# Reading a minibinder's interface with a DUF995 protein

The target is a DUF995 domain-containing protein from Hyphomicrobiales, or possibly one domain of it.

Target sequence: MRRLLQVLPLAALAAASPAQAVDQLDGPAIRRAFEGNTVSGRYTNGGVFTEYHHVDGRALGHNGWQPNRDACWTTRASDVCYYYGPQENRTVHCFTVELSNKLYVLRNRSNGQINALASIEPGNPRSHGDGGEPWHCDGLISRAKPQPLTPRPAALRAPPADR

The binder is a helical miniprotein of 87 residues.

Starting sequence: QELSVFSEEMVKEALNAFFKKFEKGNVSDEDFLMYGREYLKMALSIFPEELEEIKKAFEEAANKMENKKVKKELKKIIKKVIKEAEQ

A model of the two together, with the target as the first chain:
Amino acid sequence: MRRLLQVLPLAALAAASPAQAVDQLDGPAIRRAFEGNTVSGRYTNGGVFTEYHHVDGRALGHNGWQPNRDACWTTRASDVCYYYGPQENRTVHCFTVELSNKLYVLRNRSNGQINALASIEPGNPRSHGDGGEPWHCDGLISRAKPQPLTPRPAALRAPPADR
Amino acid sequence: QELSVFSEEMVKEALNAFFKKFEKGNVSDEDFLMYGREYLKMALSIFPEELEEIKKAFEEAANKMENKKVKKELKKIIKKVIKEAEQ
Repeated sequence: MRRLLQVLPLAALAAASPAQAVDQLDGPAIRRAFEGNTVSGRYTNGGVFTEYHHVDGRALGHNGWQPNRDACWTTRASDVCYYYGPQENRTVHCFTVELSNKLYVLRNRSNGQINALASIEPGNPRSHGDGGEPWHCDGLISRAKPQPLTPRPAALRAPPADR
Repeated sequence: QELSVFSEEMVKEALNAFFKKFEKGNVSDEDFLMYGREYLKMALSIFPEELEEIKKAFEEAANKMENKKVKKELKKIIKKVIKEAEQ
């Protein structure tokens, strides 16, 4: 800890620099960071989550109080979206993502508020799996034309906490 | 036991970058307030034994703010978050 405070100089001479934009990631950059990796973080209310982002579009994890085994994820031009439940009764949560030195800030697209701080763990170190739950990402995932998904029954589970 | 979702090194790097951006003028006072609340909570959860040093760093950043309303609000948030962390 003391080294942290030593690198936060209180009397640093201000050098005028050009303003630098916030490091908001576009969809391709979010995909490069999240795909095949585990996003782990802390909600603003203090709860924690971990979520493996499978290359086939599954989002597999735990939101601090229940497993999340039937969610899908995708990126759009400027954000990442998570889809819960079957097409006819689907809940959707989308976030913009900002990056500062390996720390990710997920901001709720709907209200602009910070939802969570997160980091990336390479791969699936927490061994998240679907537990045999069916998932339905048909029509949600970007159309990777040569790779048809293996069919699975619709998931009828309630979505995890709105995050 | 704090959850193993953040490494100490990652948090140190993120905090240093955050303060550096503010010192360069690359983060507005309002944005520093918004992100600073969450960064402060994260820092205290990971480094509880460094509470006074973390408090001092955020207070000194607040003292450099040009917007007096935001400065006052950040000082209130620092006090509130520190009080919560001590409980």

The target's site is a surface of strands, including G41, R42, L103, V105 and L117, bordered by loop residues such as T44, N101 and I114. The binder meets it with its N-terminal loop and first two helices.

All structures and changes in binding here are predictions, not measurements. Each mutant adds one substitution to the running best and is compared with it.

## 1. E38Y

What happens if E38, in binder helix 2, becomes tyrosine? Computed binding goes down sharply, and the starting design stays. The glutamate lies against target T44, I114 and L117, whereas the mutant cannot be placed reliably. A ring might seem suited to such greasy neighbours, but it may be too bulky here, and the negative charge is gone too.

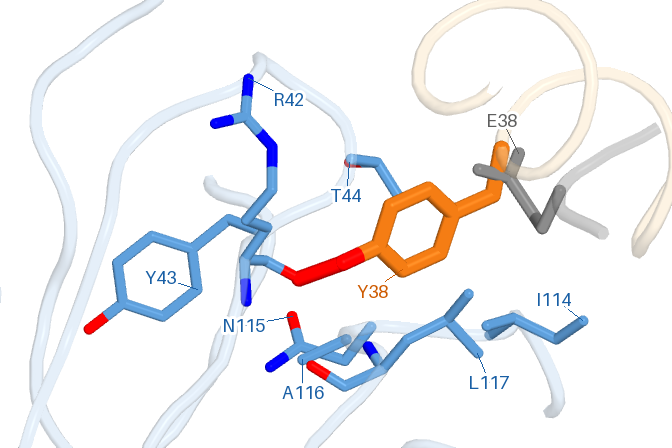
E38Y near target T44, I114 and L117, with the old side chain gray, the new one orange and target residues blue. Throughout, dashed lines are the polar contacts of just the one model drawn; a bond that most other predictions lack is treated as absent in the text.

## 2. E50W

How does tryptophan fare in place of E50, in a binder loop? The mutant ranks far worse and is dropped. E50 only grazes target L5, and with W50 no dependable binding pose emerges. So faint a contact does not explain the loss, though a large hydrophobic ring may disturb the loop.

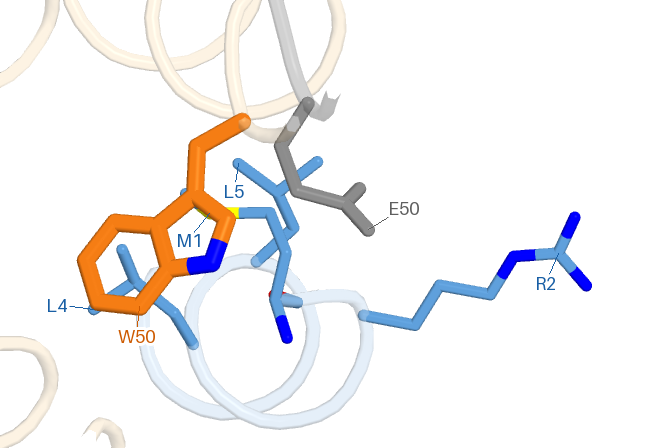
E50W near target L4 and L5, with the mutant laid onto the earlier pose.

## 3. L3E

And if L3, in the binder's N-terminal loop, becomes glutamate? The modelled interface improves, and L3E joins the running best. Leucine just brushes target V48, while glutamate has no lasting partner. The binder shifts, giving up a backbone hydrogen bond between its E13 and target N101, and the packing of its Y39 on target L117. These losses cannot explain a gain; perhaps an exposed position simply suits a charged residue.

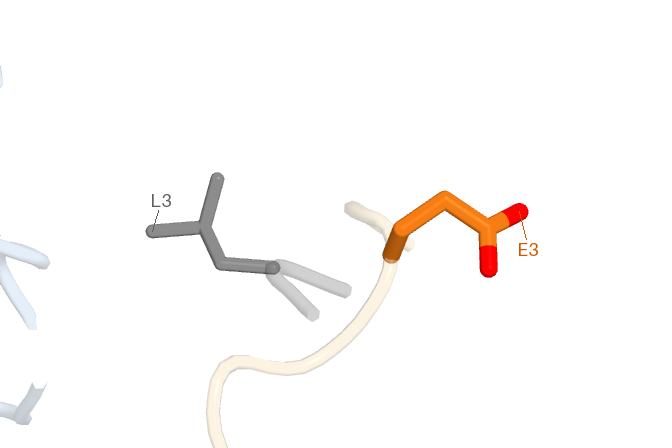
L3E, with the old binder laid onto the new pose and no target residue close enough to draw.

## 4. E84M

Does methionine in place of E84, in binder helix 4, make a difference? Yes, the mutant ranks better and becomes the running best. Neither side chain keeps in touch with the target, although the pose moves. The contacts offer no reason, so any benefit is probably indirect.

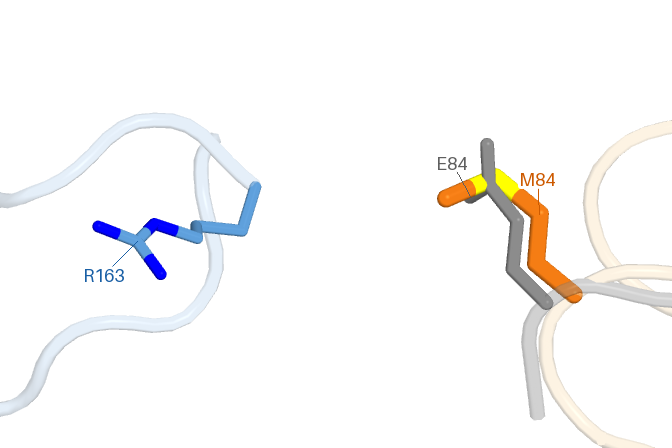
E84M, with target R163.

## 5. E38K

What if the charge at binder position 38 is reversed with lysine? The modelled interface deteriorates badly, so glutamate stays. Its packing on target T44, I114 and L117 gives way to an uncertain placement of the whole binder. Lysine also has a flexible carbon stem that could lie on these residues, which suggests that the end group matters.

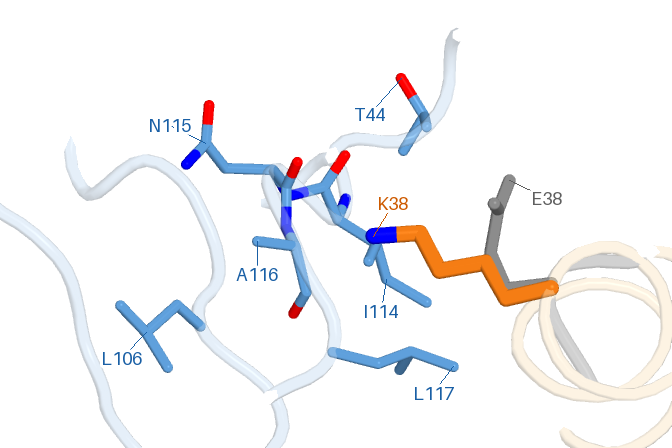
E38K near target T44, I114 and L117, with the mutant laid onto the earlier pose.

## 6. Y35I

Can isoleucine stand in for Y35 in binder helix 2? Computed binding falls steeply, and the substitution is rejected. Tyrosine hydrogen-bonds to target E98 and R107 while resting on V105 and I114. Isoleucine, shorter and without a hydroxyl, retains only V105.

Other binder residues adjust: D31 forms a salt bridge with target R107, M34 moves from target R107 to Q113, and Y39 trades target L103 for L117. None of this appears to replace a side chain that serves polar and nonpolar neighbours at once.

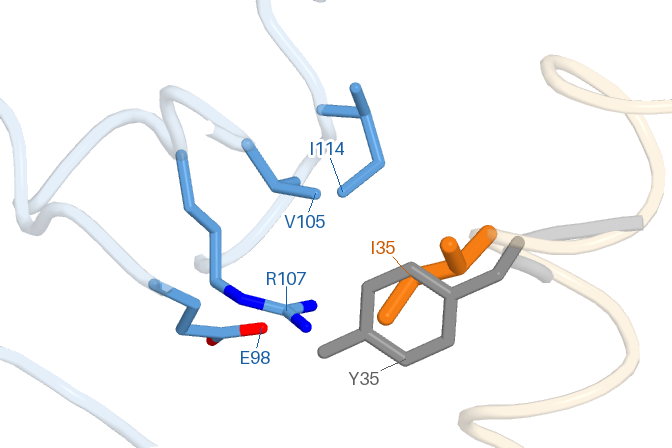
Y35I, with target E98, V105, R107 and I114.

## 7. M10F

What does phenylalanine do in place of M10, in binder helix 1? It ranks much worse and is not kept. The ring touches the same target residues as methionine, K102, L103 and S119, but the binder shifts. Its A17 gains target N101, while its V5 loses a backbone hydrogen bond to target S119, its F6 leaves target R42 and its M42 leaves target L103. The rigid ring seems to keep its own contacts at the expense of others.

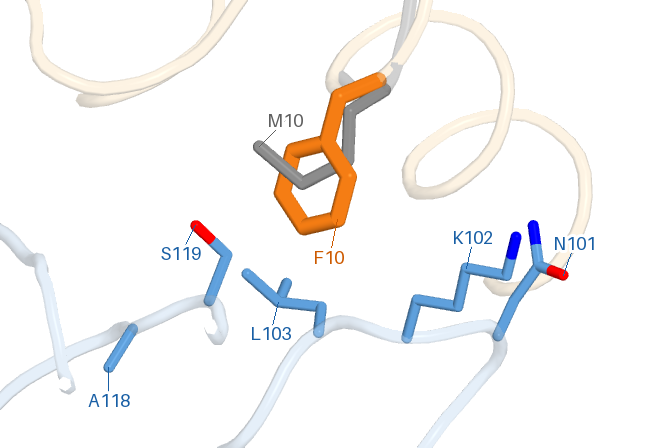
M10F near target K102, L103 and S119, with the old binder laid onto the new pose.

## 8. E38N

How does a small, neutral asparagine do at binder position 38? Computed binding drops a long way, and E38 remains. The packing on target T44, I114 and L117 is again replaced by no trustworthy pose. Tyrosine, lysine and asparagine all alter the shape and remove the negative charge. Either could matter, though E38 shows no salt bridge to the target.

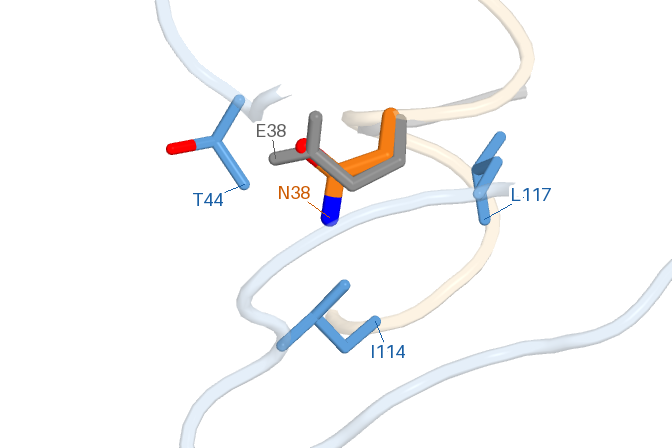
E38N near target T44, I114 and L117, with the mutant laid onto the earlier pose.

## 9. A17L

Suppose A17, in binder helix 1, grows into leucine? The mutant ranks far below the running best and is discarded. Alanine only skims target N101, and with leucine the complex has no convincing arrangement. A light contact need not mean spare room: the helix may pass too close to this target loop for a larger side chain.

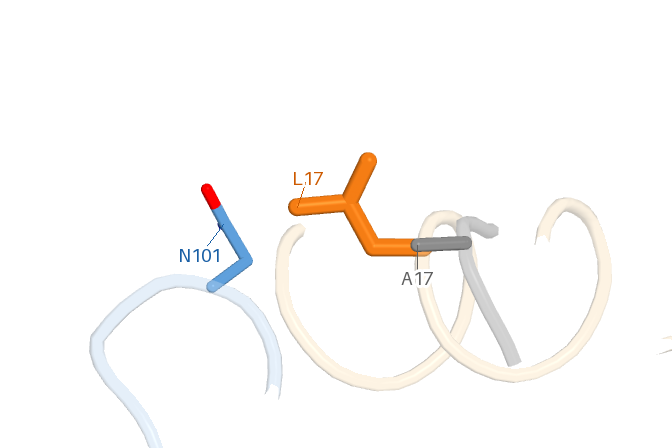
A17L, with target N101.

## 10. M10E

What about glutamate at binder position 10? Computed binding goes down, so methionine stays. Of its target partners K102, L103 and S119, glutamate keeps only K102, and by packing, with no salt bridge. Binder K21 gains a hydrogen bond to the backbone of target A21, and binder Y39 regains target L117, without making up the difference. A carboxylate is probably costly to strip of water in this partly nonpolar spot.

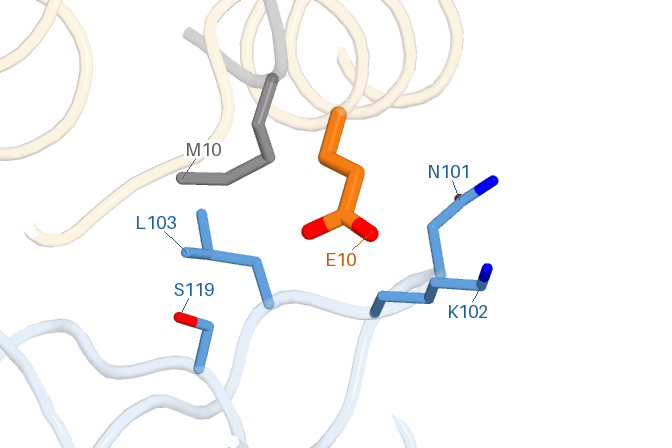
M10E, with target N101, K102, L103 and S119.

## 11. M10L

And leucine at that same position? Computed binding goes up, and M10L is carried forward. Leucine packs on target K102 and S119 but lets go of L103. Elsewhere, binder A17 settles on target N101, binder N26 on target A19 and binder V27 on target A21.

Since both leucine and glutamate lose L103, that contact cannot be what separates them. The likelier reading is that a compact, uncharged aliphatic side chain lets the rest of the binder seat well.

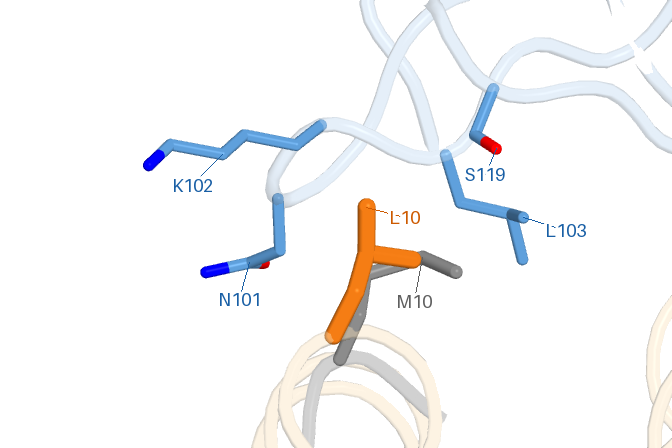
M10L, with target N101, K102, L103 and S119.

## 12. V5G

What follows when V5, in the binder's N-terminal loop, becomes glycine? The modelled interface deteriorates greatly, and valine is retained. Valine covers target S40, G41 and V48. Glycine has no side chain to do so, and in a shifted pose it offers only a backbone hydrogen bond to target S119. That bond seems a poor exchange for the packing, and glycine may also loosen the loop.

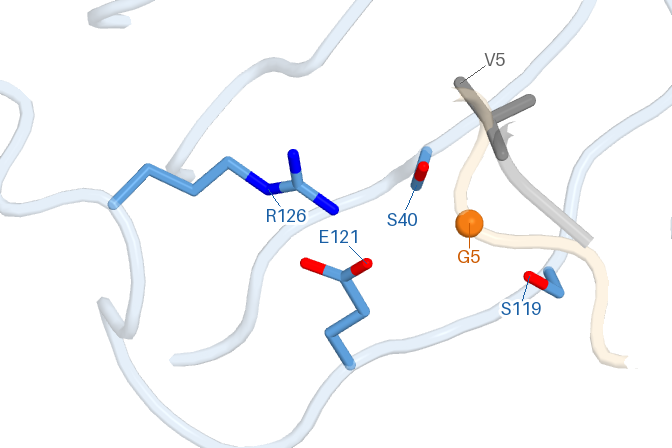
V5G near target S40, S119, E121 and R126, with the old binder laid onto the new pose.

## 13. V11A

Does trimming V11 to alanine in binder helix 1 matter? The mutant ranks far worse and is set aside. Valine has no persistent contact with the target, yet without it the binder's placement becomes unreliable. Target contacts do not account for this; V11 may support the binder's own fold.

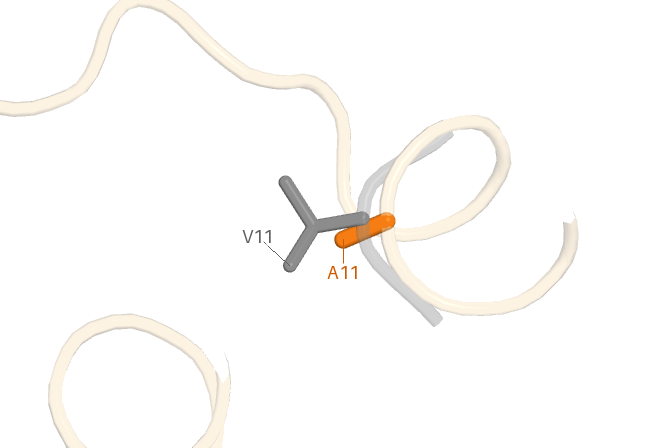
V11A, with no target residue close enough to draw.

## 14. M34L

How does a methionine-to-leucine substitution fare at position 34, in binder helix 2? Computed binding goes down heavily, so M34 is kept. Methionine lies against target R107, whereas leucine contacts I114 instead. Binder N26 gains a backbone-to-backbone hydrogen bond with target Q20, and binder K41 moves away from the like charge of target R42. Both sound helpful, so the loss may come from leucine lacking the reach and flexibility to lie along the arginine.

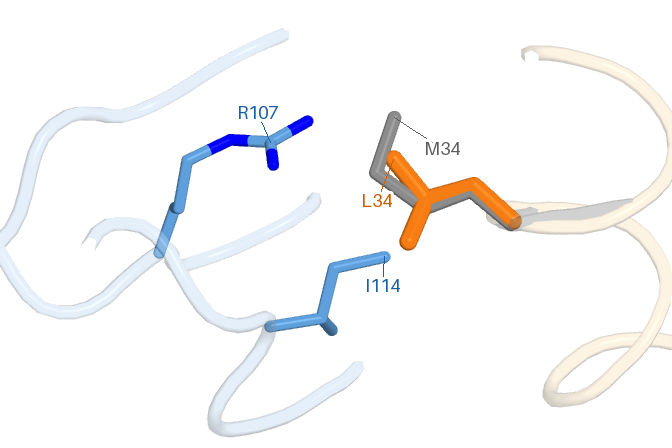
M34L near target R107 and I114, with the old binder laid onto the new pose.

## 15. K41N

What if K41, also in binder helix 2, becomes asparagine? This mutant ranks much worse, leaving the running best unchanged. Lysine sits near the positive target R42 but hydrogen-bonds to the backbone of target T44. Asparagine removes the like-charge pairing and scarcely reaches R42, but the hydrogen bond disappears, as does binder L10's packing on target K102. Reaching the backbone seems to be worth more than avoiding the repulsion.

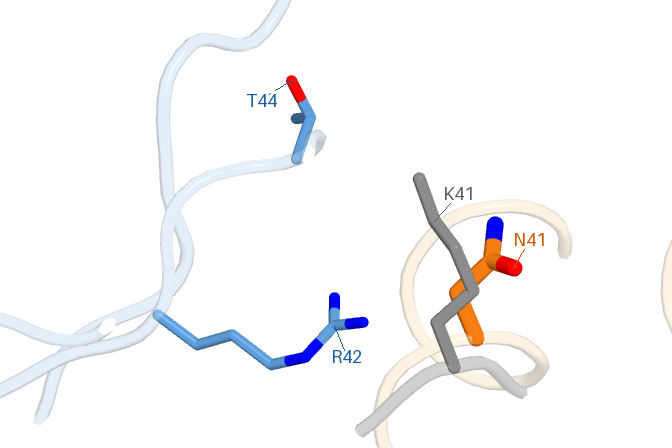
K41N, with target R42 and T44.

## 16. K21T

Can threonine replace K21 in binder helix 1? The modelled interface deteriorates severely, and lysine stays. K21 hydrogen-bonds to target S100 and to the backbone of target A21, while the mutant finds no credible pose. Threonine is probably too short to bridge these loops, and its branched side chain is less comfortable in a helix.

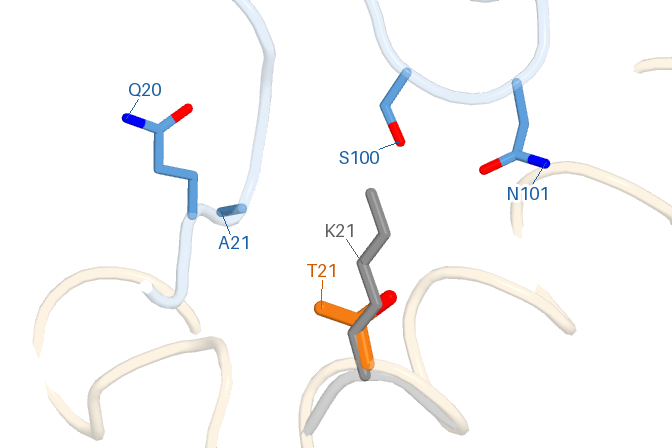
K21T near target A21 and S100, with the mutant laid onto the earlier pose.

## The final design

The overall best carries L3E, M10L and E84M. It ranks far better than the start, and its interface is predicted with confidence.

Final sequence: QEESVFSEELVKEALNAFFKKFEKGNVSDEDFLMYGREYLKMALSIFPEELEEIKKAFEEAANKMENKKVKKELKKIIKKVIKMAEQ

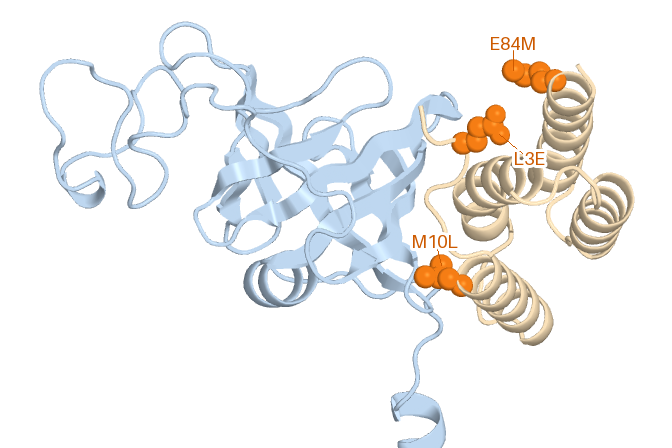
The final complex, with the target pale blue, the binder pale orange and side chains that differ from the start as orange spheres.

## What does this target want?

The predictions favor nonpolar cover for the target's strands. Binder V5 lies over target S40, G41 and V48, and at binder position 10 leucine does better than methionine, phenylalanine or glutamate. Binder F6, Y39 and M42 all pack on target L103 and L117, and binder A14 on L103, though these four positions are untested.

Around that patch, they favor side chains with reach. On the binder, this means Y35 for its ring and its hydrogen bonds to target E98 and R107, M34 along target R107, E38 against target T44, I114 and L117, and K21 and K41 donating hydrogen bonds to the target's backbone.

They disfavor shortening these side chains, adding bulk at binder positions 10, 17 or 38, and trimming V5. Positions with little or no target contact also need care: the predictions favor E3 and M84, but go strongly against A11 and W50.